Mutation notes on a 92-residue helical minibinder for an actinomycete response regulatory domain-containing protein

The target is a response regulatory domain-containing protein from Actinomycetes.

Target sequence: MFGGGPATTTGAADRAGTDWVMNRTPPPRLRVLVADDNPVIGDALRALLDSEPDIEVVAVALDAGEAVALAELLSPEVAVLDVRIPGGGGAWMAREIRRRVPHTRLMAFSAHSDTRSIAQMASAGVTEYLVKGSPNTEIVAAIRRVCANSANGTE
Starting binder: SNKKYSAEEAVDAIDAIRKQFLEEEGFDPNKVDEAINSPEGQILYTREEFEILKDLLKEKGEEGVENMTEEEAEEIAKKLYEKLKELKKELQ

This is the structural model for those sequences.
């Protein structure tokens, strides 16, 4: 009854191999460390980022030393760093994470947009600087952008 | 002056010189944010300033801000000031 049919033996083998692989394992989520001593910020970022299918907040640090220790322990893909955080400040925290966990990408998320704050974080190796108050879509886009910018840059 | 700045002094000098340029043009330097007075304008201005500083620091390395001369700080401040003027025109 299935004439021409299911050359299925042929189609099945090809499709099973391809479709099976593409549909079985979702891509790993980007693991994000948040460093901010304001628990409202940490809660808000967790709620926002965990709702994205490709992003997961793995820790929230409340001071700079804790952030450095957690980055070393967890090796997140991204650290979202407050500029004014107790225990050393944002620039020190960024430098220590870059030194200890060089694969972790660094971005700033700050209430401060003065030239000093921006320059300190840029010199510390931060590659995105976002102002608190930015729309949720910009926060998510910046995290994806900072991970997409490979140091190598080759396709 | 041939003074060389620490990193902190260099940032302060850049900010002060940029404010001086604004005053010479008749702008109140403490009201720069009023000229860019939407949330989108604030975000864009901060992104532009960050990119300028990142590019300049990339060329000079981590030590580029350290030991910066007054002439170098003036050049950076001029670039930031000109970008601010461009953004103000776009946001009118």

Everything below, structures and outcomes alike, was computed by a structural model rather than measured, so read the effects as likely but unverified.

1. Trial 1 was D12I, made on the starting binder. What D12I did, basically, was leave predicted binding about as it was. Asp12 sits on the binder's first helix, where it formed a salt bridge with the target's Arg116. Isoleucine has no charge to offer an arginine, and Ile12 ended up with no steady contact on the target. The binder's Glu8, on the same helix, meanwhile picked up both packing and a salt bridge with Arg116. One acid may therefore have stood in for the other, which would fit the flat result. The starting binder remained the reference, with Asp12 in place.

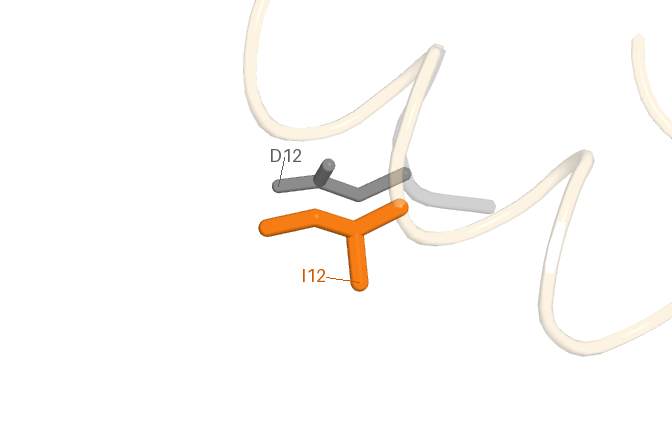
Close-up of D12I, with the old binder laid onto the new pose, the old side chain in gray and the new one in orange; target residues would be blue, but none is close enough to be drawn. Each close-up shows one of several predicted models, with close polar atoms joined by dashes; the description keeps to bonds found in a majority of the models.

2. Trial 2 was F50G, on the third helix. The F50G variant was built from the reference, and toward the target it was predicted to be a far weaker binder. Phe50 had been packing against a broad patch of the target: Ile118, Ala122, Val126, Thr127, Glu128 and Tyr129. Glycine has no side chain to put there, and the model could no longer place the binder with any confidence. The likely reason is simply the loss of a large hydrophobic group from a mostly nonpolar patch. The mutation was dropped.

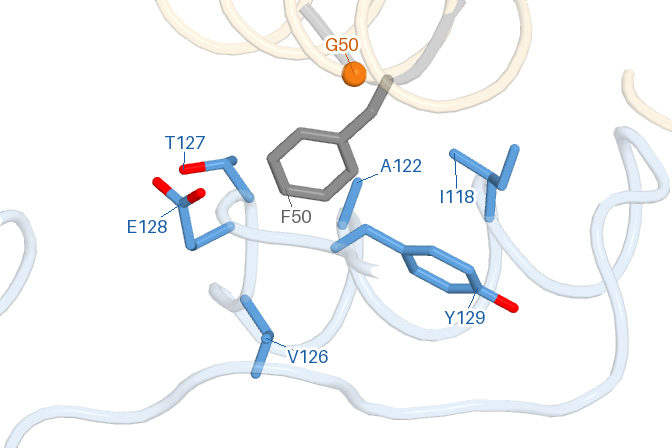
Close-up of F50G, with the target's Ile118, Ala122, Val126, Thr127, Glu128 and Tyr129.

3. Trial 3 was R18Y, on the first helix. The predicted binding call for R18Y against the target was a large gain. Arg18 had made only glancing contact with the target's Thr115, whereas Tyr18 packed against it properly. Other binder residues on the same helix gained contacts too: Val11 reached Gln120 and Asp15 packed on Arg116. Glu51, on the third helix, came close to the target's Glu128, a pairing of like charges that would not be expected to help. A plausible reading is that an aromatic ring covers this spot better than a flexible charged chain does. R18Y was carried forward into the reference.

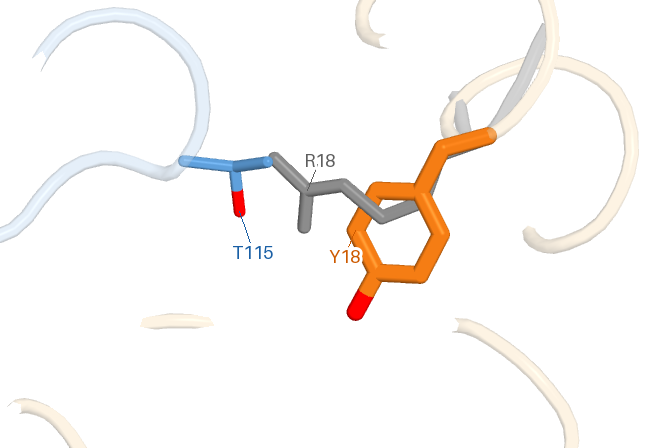
Close-up of R18Y, with the old binder laid onto the new pose and the target's Thr115 shown.

4. Trial 4 was F50Y, returning to the third helix with Tyr18 now in place. Where F50Y was made, this binder's predicted affinity slipped, by a clear but not drastic margin. On contacts alone that is surprising. Tyr50 still packed on Ile118, Ala122, Val126, Glu128 and Tyr129, and added Met121, though it lost Thr127. Its side chain also hydrogen-bonded to the target's backbone at Met121, Ala122 and Val126. The close approach of Glu51 to Glu128 disappeared as well. One possible reason is that tyrosine's polar hydroxyl is costly to bury among mostly nonpolar neighbors, even when it finds partners. Phe50 stayed in the reference.

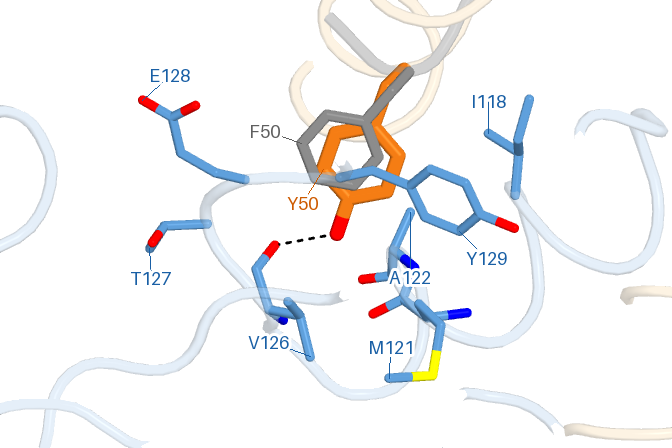
Close-up of F50Y, with the target's Ile118, Met121, Ala122, Val126, Thr127, Glu128 and Tyr129.

5. Trial 5 was D33E, on the second helix. The D33E variant of this binder was predicted to be a stronger binder than the reference, a plain improvement. Asp33 had been only grazing Ser113, in a loop of the target. Glutamate carries the same charge on a side chain one carbon longer, and Glu33 formed a hydrogen bond with Ser113. The extra reach is the probable reason, since little else about the residue changed. D33E joined R18Y in the reference.

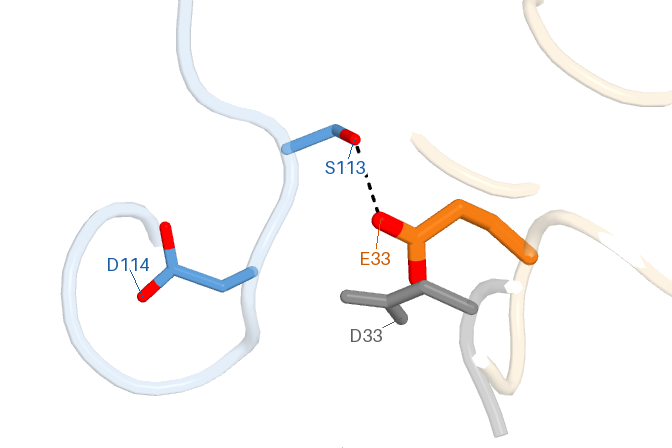
Close-up of D33E, with the target's Ser113 and Asp114.

6. Trial 6 was F50L, tested with Tyr18 and Glu33 present. What F50L did, basically, was reduce predicted binding by a large margin. Leucine is hydrophobic like phenylalanine, so this asked whether a greasy side chain of another shape would serve against Ile118, Ala122, Val126, Thr127, Glu128 and Tyr129. In the model it did not, and no trustworthy placement of the binder came back. Leucine is smaller and lacks the aromatic ring, so it may leave that patch underfilled. The reference kept Phe50.

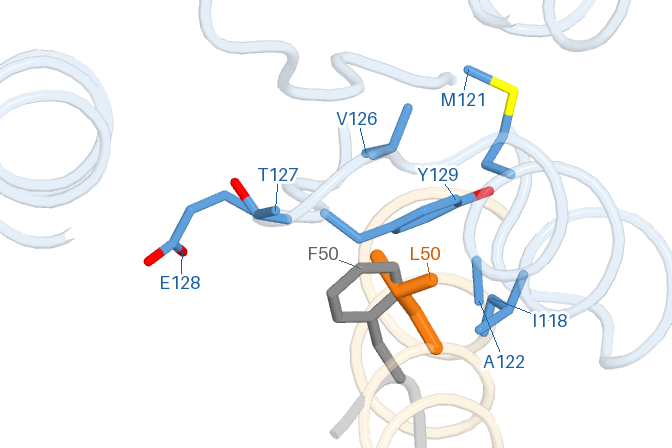
Close-up of F50L, with the variant laid onto the earlier design's pose and the target's Ile118, Met121, Ala122, Val126, Thr127, Glu128 and Tyr129 shown.

7. Trial 7 was E25L, at the far end of the first helix. The E25L variant was built from the reference, and toward the target it was predicted to be a far weaker binder. Glu25 had no steady contact with the target, so no interaction was there to lose. Even so, the model became unsure where the variant should sit. The contacts do not explain this result. It does show that a residue away from the interface can still matter to the prediction. Glu25 was retained.

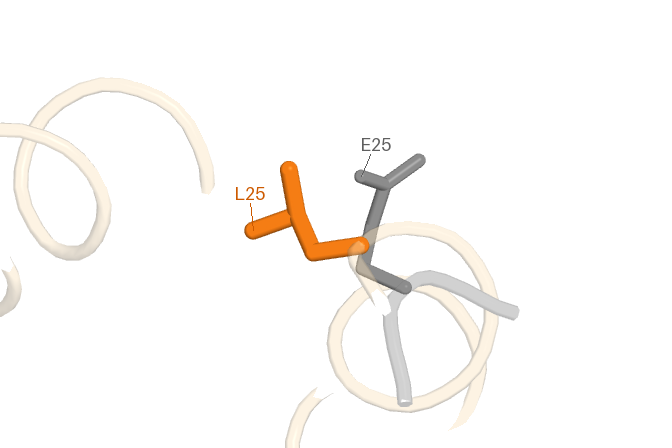
Close-up of E25L, with the variant laid onto the earlier design's pose; no target residue is close enough to be drawn.

8. Trial 8 was Y18W, swapping one aromatic residue for a larger one on the first helix. The predicted binding call for Y18W against the target was a large loss. Trp18 kept the packing on Thr115 and added a hydrogen bond to it, and the binder's Val11 gained packing on Arg116. Against that, Glu33 lost its hydrogen bond to Ser113. The contact changes are mixed and do not account for so big a drop. Tryptophan's extra bulk may be a poor fit here, but that is a guess. Tyr18 remained.

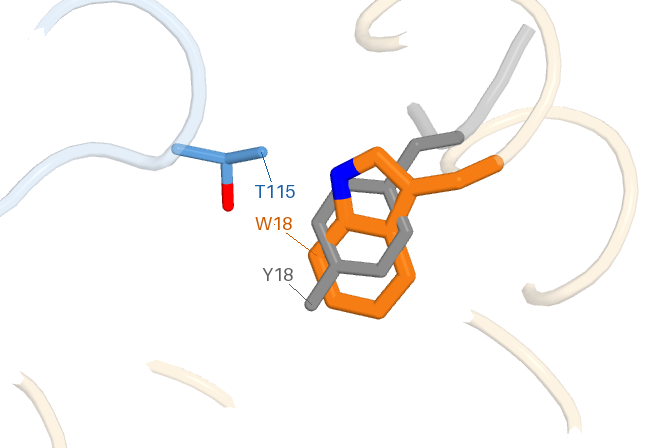
Close-up of Y18W, with the target's Thr115.

9. Trial 9 was K54M, on the third helix. Where K54M was made, this binder's predicted affinity slipped badly. The side chain of Lys54 had been hydrogen-bonding to the target's backbone at Thr127. Methionine is similar in length but carries no charge and cannot make that bond, and Met54 only packed against Thr127. The hydrogen bond between Glu33 and Ser113 vanished too. Losing the polar link at Thr127 is the likelier local reason, though the second loss blurs the picture. The reference kept Lys54.

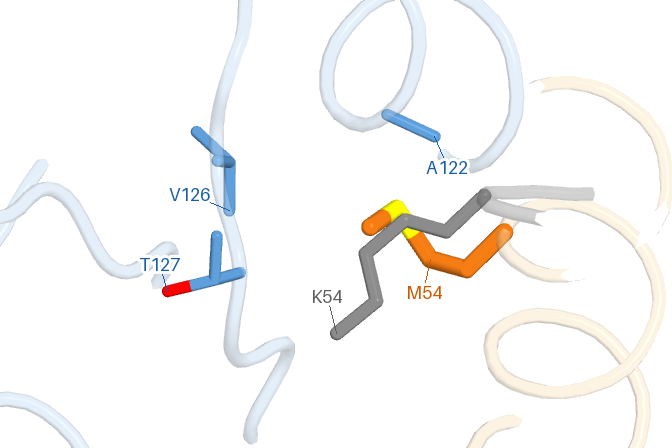
Close-up of K54M, with the target's Ala122, Val126 and Thr127.

10. Trial 10 was T46V, also on the third helix. The T46V variant of this binder was predicted to be a stronger binder than the reference, again by a plain margin. Val46 packed on the same four target residues as Thr46 had: Ser113, Ile118, Tyr129 and Val131. Valine is close to threonine in size but has a methyl group in place of the hydroxyl, which probably suits nonpolar neighbors such as Ile118 and Val131. Elsewhere, Val11 packed on Arg116, the backbone of Ile36 hydrogen-bonded to Ser113, and Gln42 packed on Val131. Glu33 lost its bond to Ser113, so that contact was evidently not indispensable. T46V was carried forward, alongside R18Y and D33E.

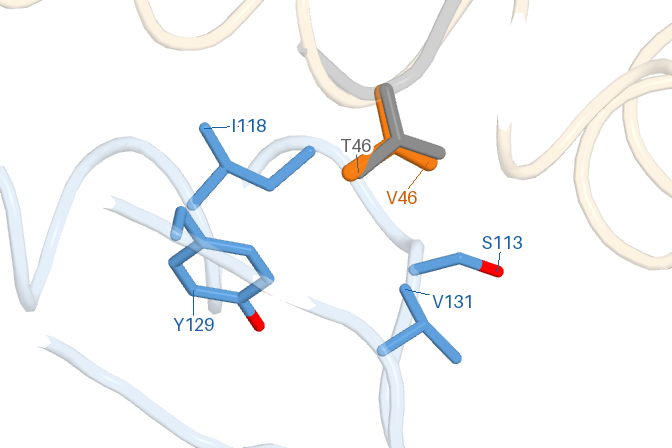
Close-up of T46V, with the target's Ser113, Ile118, Tyr129 and Val131.

11. Trial 11 was N37K, on the second helix. What N37K did, basically, was leave predicted binding about as it was. Asn37 had been hydrogen-bonded to the target's Ser113, while Lys37 found no steady partner. Two other contacts went as well: the backbone hydrogen bond from Ile36 to Ser113, and the packing of Gln42 on Val131. That three contacts could go with so little effect suggests that this edge of the interface contributes modestly in the model. With no gain to bank, the reference kept Asn37.

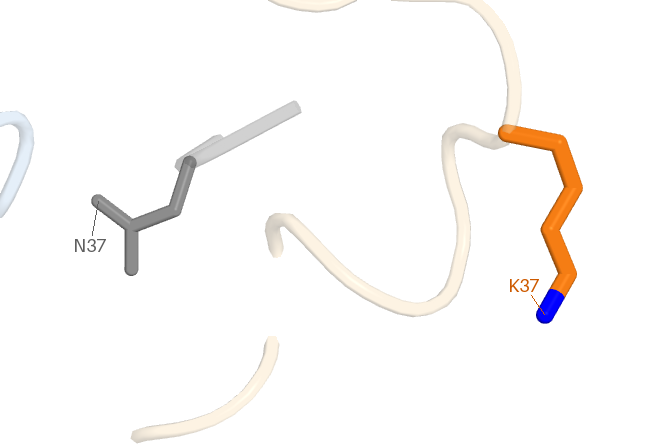
Close-up of N37K, with the old binder laid onto the new pose; no target residue is close enough to be drawn.

12. Trial 12 was K54E, a charge reversal on the third helix. The K54E variant was built from the reference, and toward the target it was predicted to be the weaker binder, by a plain margin. Glu54 still packed on Thr127 but no longer hydrogen-bonded to its backbone, the same local loss seen with methionine. The Ile36 backbone bond to Ser113 also went, as did the close approach of Glu51 to Glu128. Both replacements at this position gave up the lysine's bond and both fell, so that bond is a reasonable suspect. Lys54 stayed.

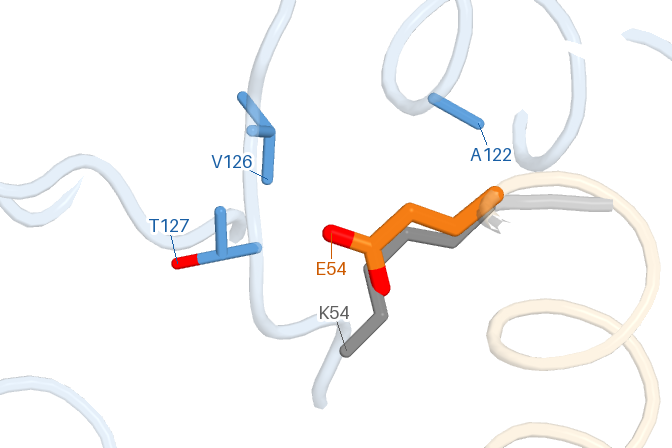
Close-up of K54E, with the target's Ala122, Val126 and Thr127.

13. Trial 13 was F50P, on the third helix. The predicted binding call for F50P against the target was a large loss. The broad packing of Phe50, from Ile118 across to Tyr129, was given up, and the model offered no dependable placement in return. Proline lacks the aromatic ring and is also a poor residue for the middle of a helix, so either the missing contact or a disturbed helix could be responsible. Phe50 was kept.

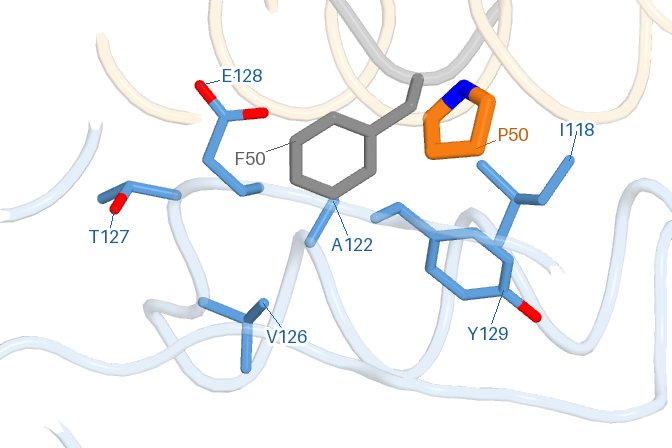
Close-up of F50P, with the variant laid onto the earlier design's pose and the target's Ile118, Ala122, Val126, Thr127, Glu128 and Tyr129 shown.

14. Trial 14 was V11N, on the first helix. Where V11N was made, this binder's predicted affinity slipped by a large margin. Val11 had packed on Arg116, Ala119 and Gln120. Asn11 instead hydrogen-bonded to Thr115, through both that residue's backbone and its side chain, and the whole binder shifted on the target. Glu8 lost its salt bridges with Arg95 and Arg116 and its hydrogen bond to Gln120. Exchanging a small hydrophobic residue for a polar one seems to have cost more than the new bonds returned. Val11 remained in the reference.

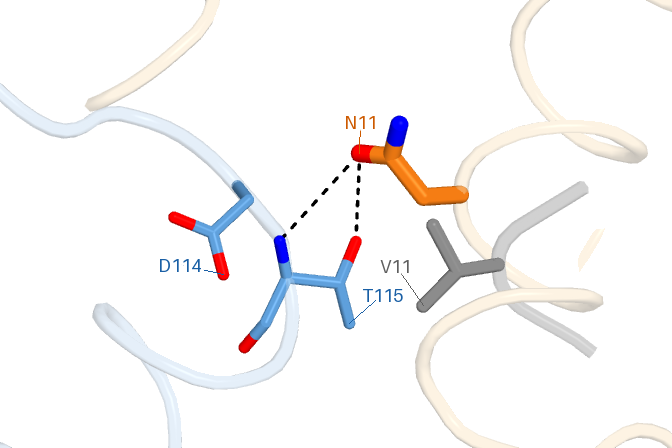
Close-up of V11N, with the old binder laid onto the new pose and the target's Asp114 and Thr115 shown.

15. Trial 15 was F50I, on the third helix. The F50I variant of this binder was predicted to be a far weaker binder than the reference. Isoleucine is hydrophobic but branched, smaller than phenylalanine and not aromatic. In place of the packing on Ile118, Ala122, Val126, Thr127, Glu128 and Tyr129, the model gave no placement it could stand behind. As with leucine, hydrophobic character alone appears not to be enough. Phe50 held its place.

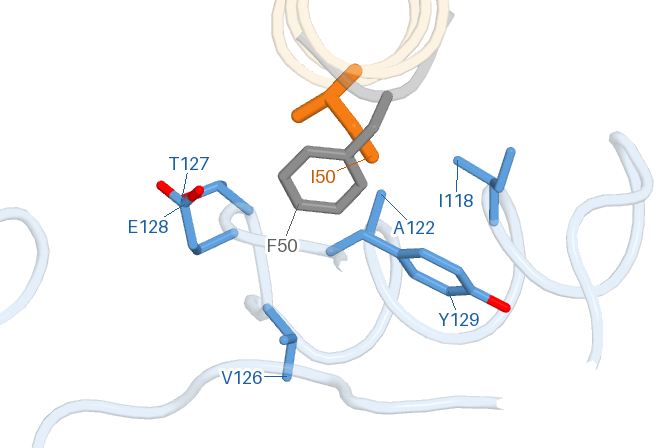
Close-up of F50I, with the target's Ile118, Ala122, Val126, Thr127, Glu128 and Tyr129.

16. Trial 16 was F50L again, this time with Val46 in the reference. What F50L did, basically, was reduce predicted binding by a large margin, as it had before T46V was adopted. Once more the phenylalanine's contacts were replaced by an uncertain pose. The nonpolar Val46 nearby did not rescue the smaller side chain, which fits the idea that the ring itself is needed. The reference was unchanged.

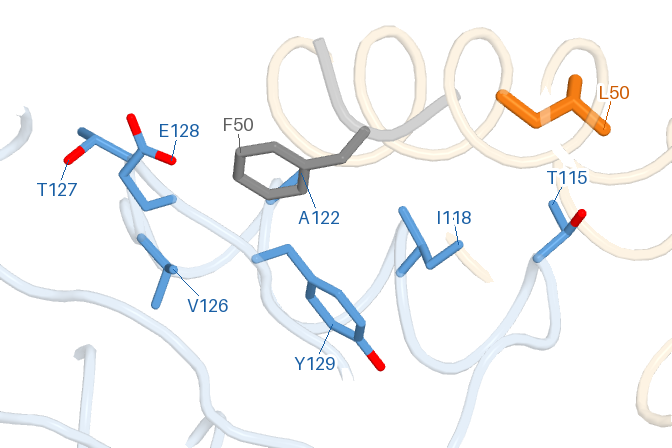
Close-up of F50L in the later reference, with the variant laid onto the earlier design's pose and the target's Thr115, Ile118, Ala122, Val126, Thr127, Glu128 and Tyr129 shown.

17. Trial 17 was F50Y again, also with Val46 present. The F50Y variant was built from the reference, and toward the target it was predicted to be a far weaker binder, a steeper fall than the same mutation showed earlier. Tyr50 made the same contacts as before, including packing on Met121 and side-chain hydrogen bonds to the backbone of Met121, Ala122 and Val126. Glu8 lost its salt bridge with Arg95. The added hydroxyl again looks unwelcome, but the contacts do not show why the penalty grew. Phe50 stayed.

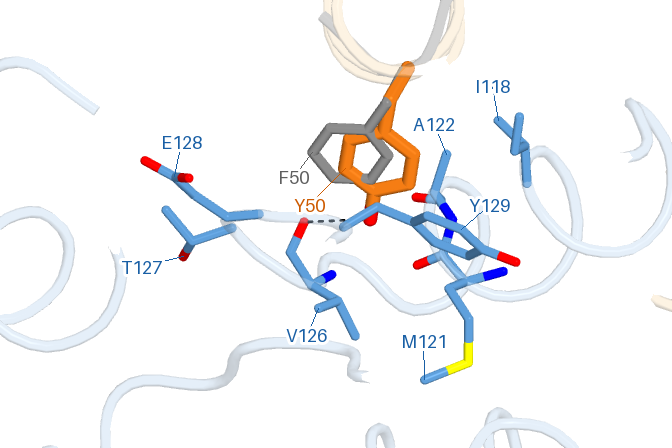
Close-up of F50Y in the later reference, with the target's Ile118, Met121, Ala122, Val126, Thr127, Glu128 and Tyr129.

The best design overall was therefore the starting binder with R18Y, D33E and T46V, and it was predicted to bind far better than the start.

Final binder: SNKKYSAEEAVDAIDAIYKQFLEEEGFDPNKVEEAINSPEGQILYVREEFEILKDLLKEKGEEGVENMTEEEAEEIAKKLYEKLKELKKELQ

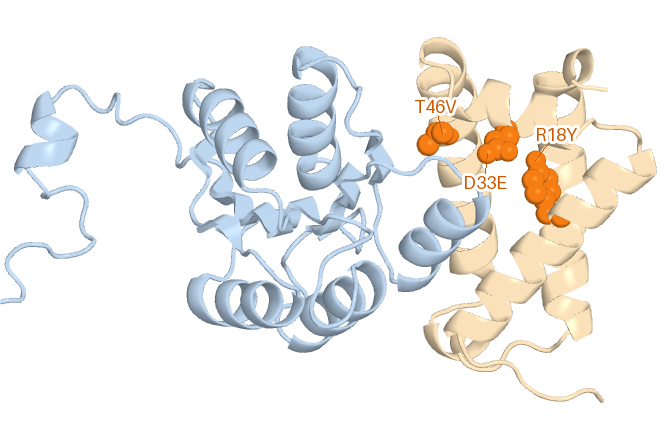
The whole final complex, with the target in pale blue, the binder in pale orange, and the side chains that differ from the start as orange spheres.

What this target wants from a binder, as far as the predictions favor anything, is first a phenylalanine at position 50, set against Ile118, Ala122, Val126, Thr127, Glu128 and Tyr129. Glycine, proline, leucine, isoleucine and tyrosine all did worse there, so avoid small, merely aliphatic or hydroxylated replacements. At position 46, facing Ser113, Ile118, Tyr129 and Val131, valine was favored over threonine.

On the first helix, position 18 favors tyrosine against Thr115, over both arginine and tryptophan. Position 11 favors a small hydrophobic residue beside Arg116, Ala119 and Gln120; asparagine there came with a shifted pose. Acids on this helix suit the target's arginines, with Glu8 meeting Arg95 and Arg116, but Asp12 could be replaced at no clear cost.

Position 54 favors lysine, which can hydrogen-bond to the backbone of Thr127. Methionine and glutamate both lost that bond and ranked lower, although other contacts changed too. Near Ser113, glutamate was favored over aspartate at position 33, but its hydrogen bond did not persist in the final design, so the reason is uncertain. Position 37 looks tolerant. Arg47 with Glu138 and Glu62 with Arg98 form predicted salt bridges that no trial tested. Finally, be careful even away from the interface: E25L touched nothing on the target and still ranked far lower.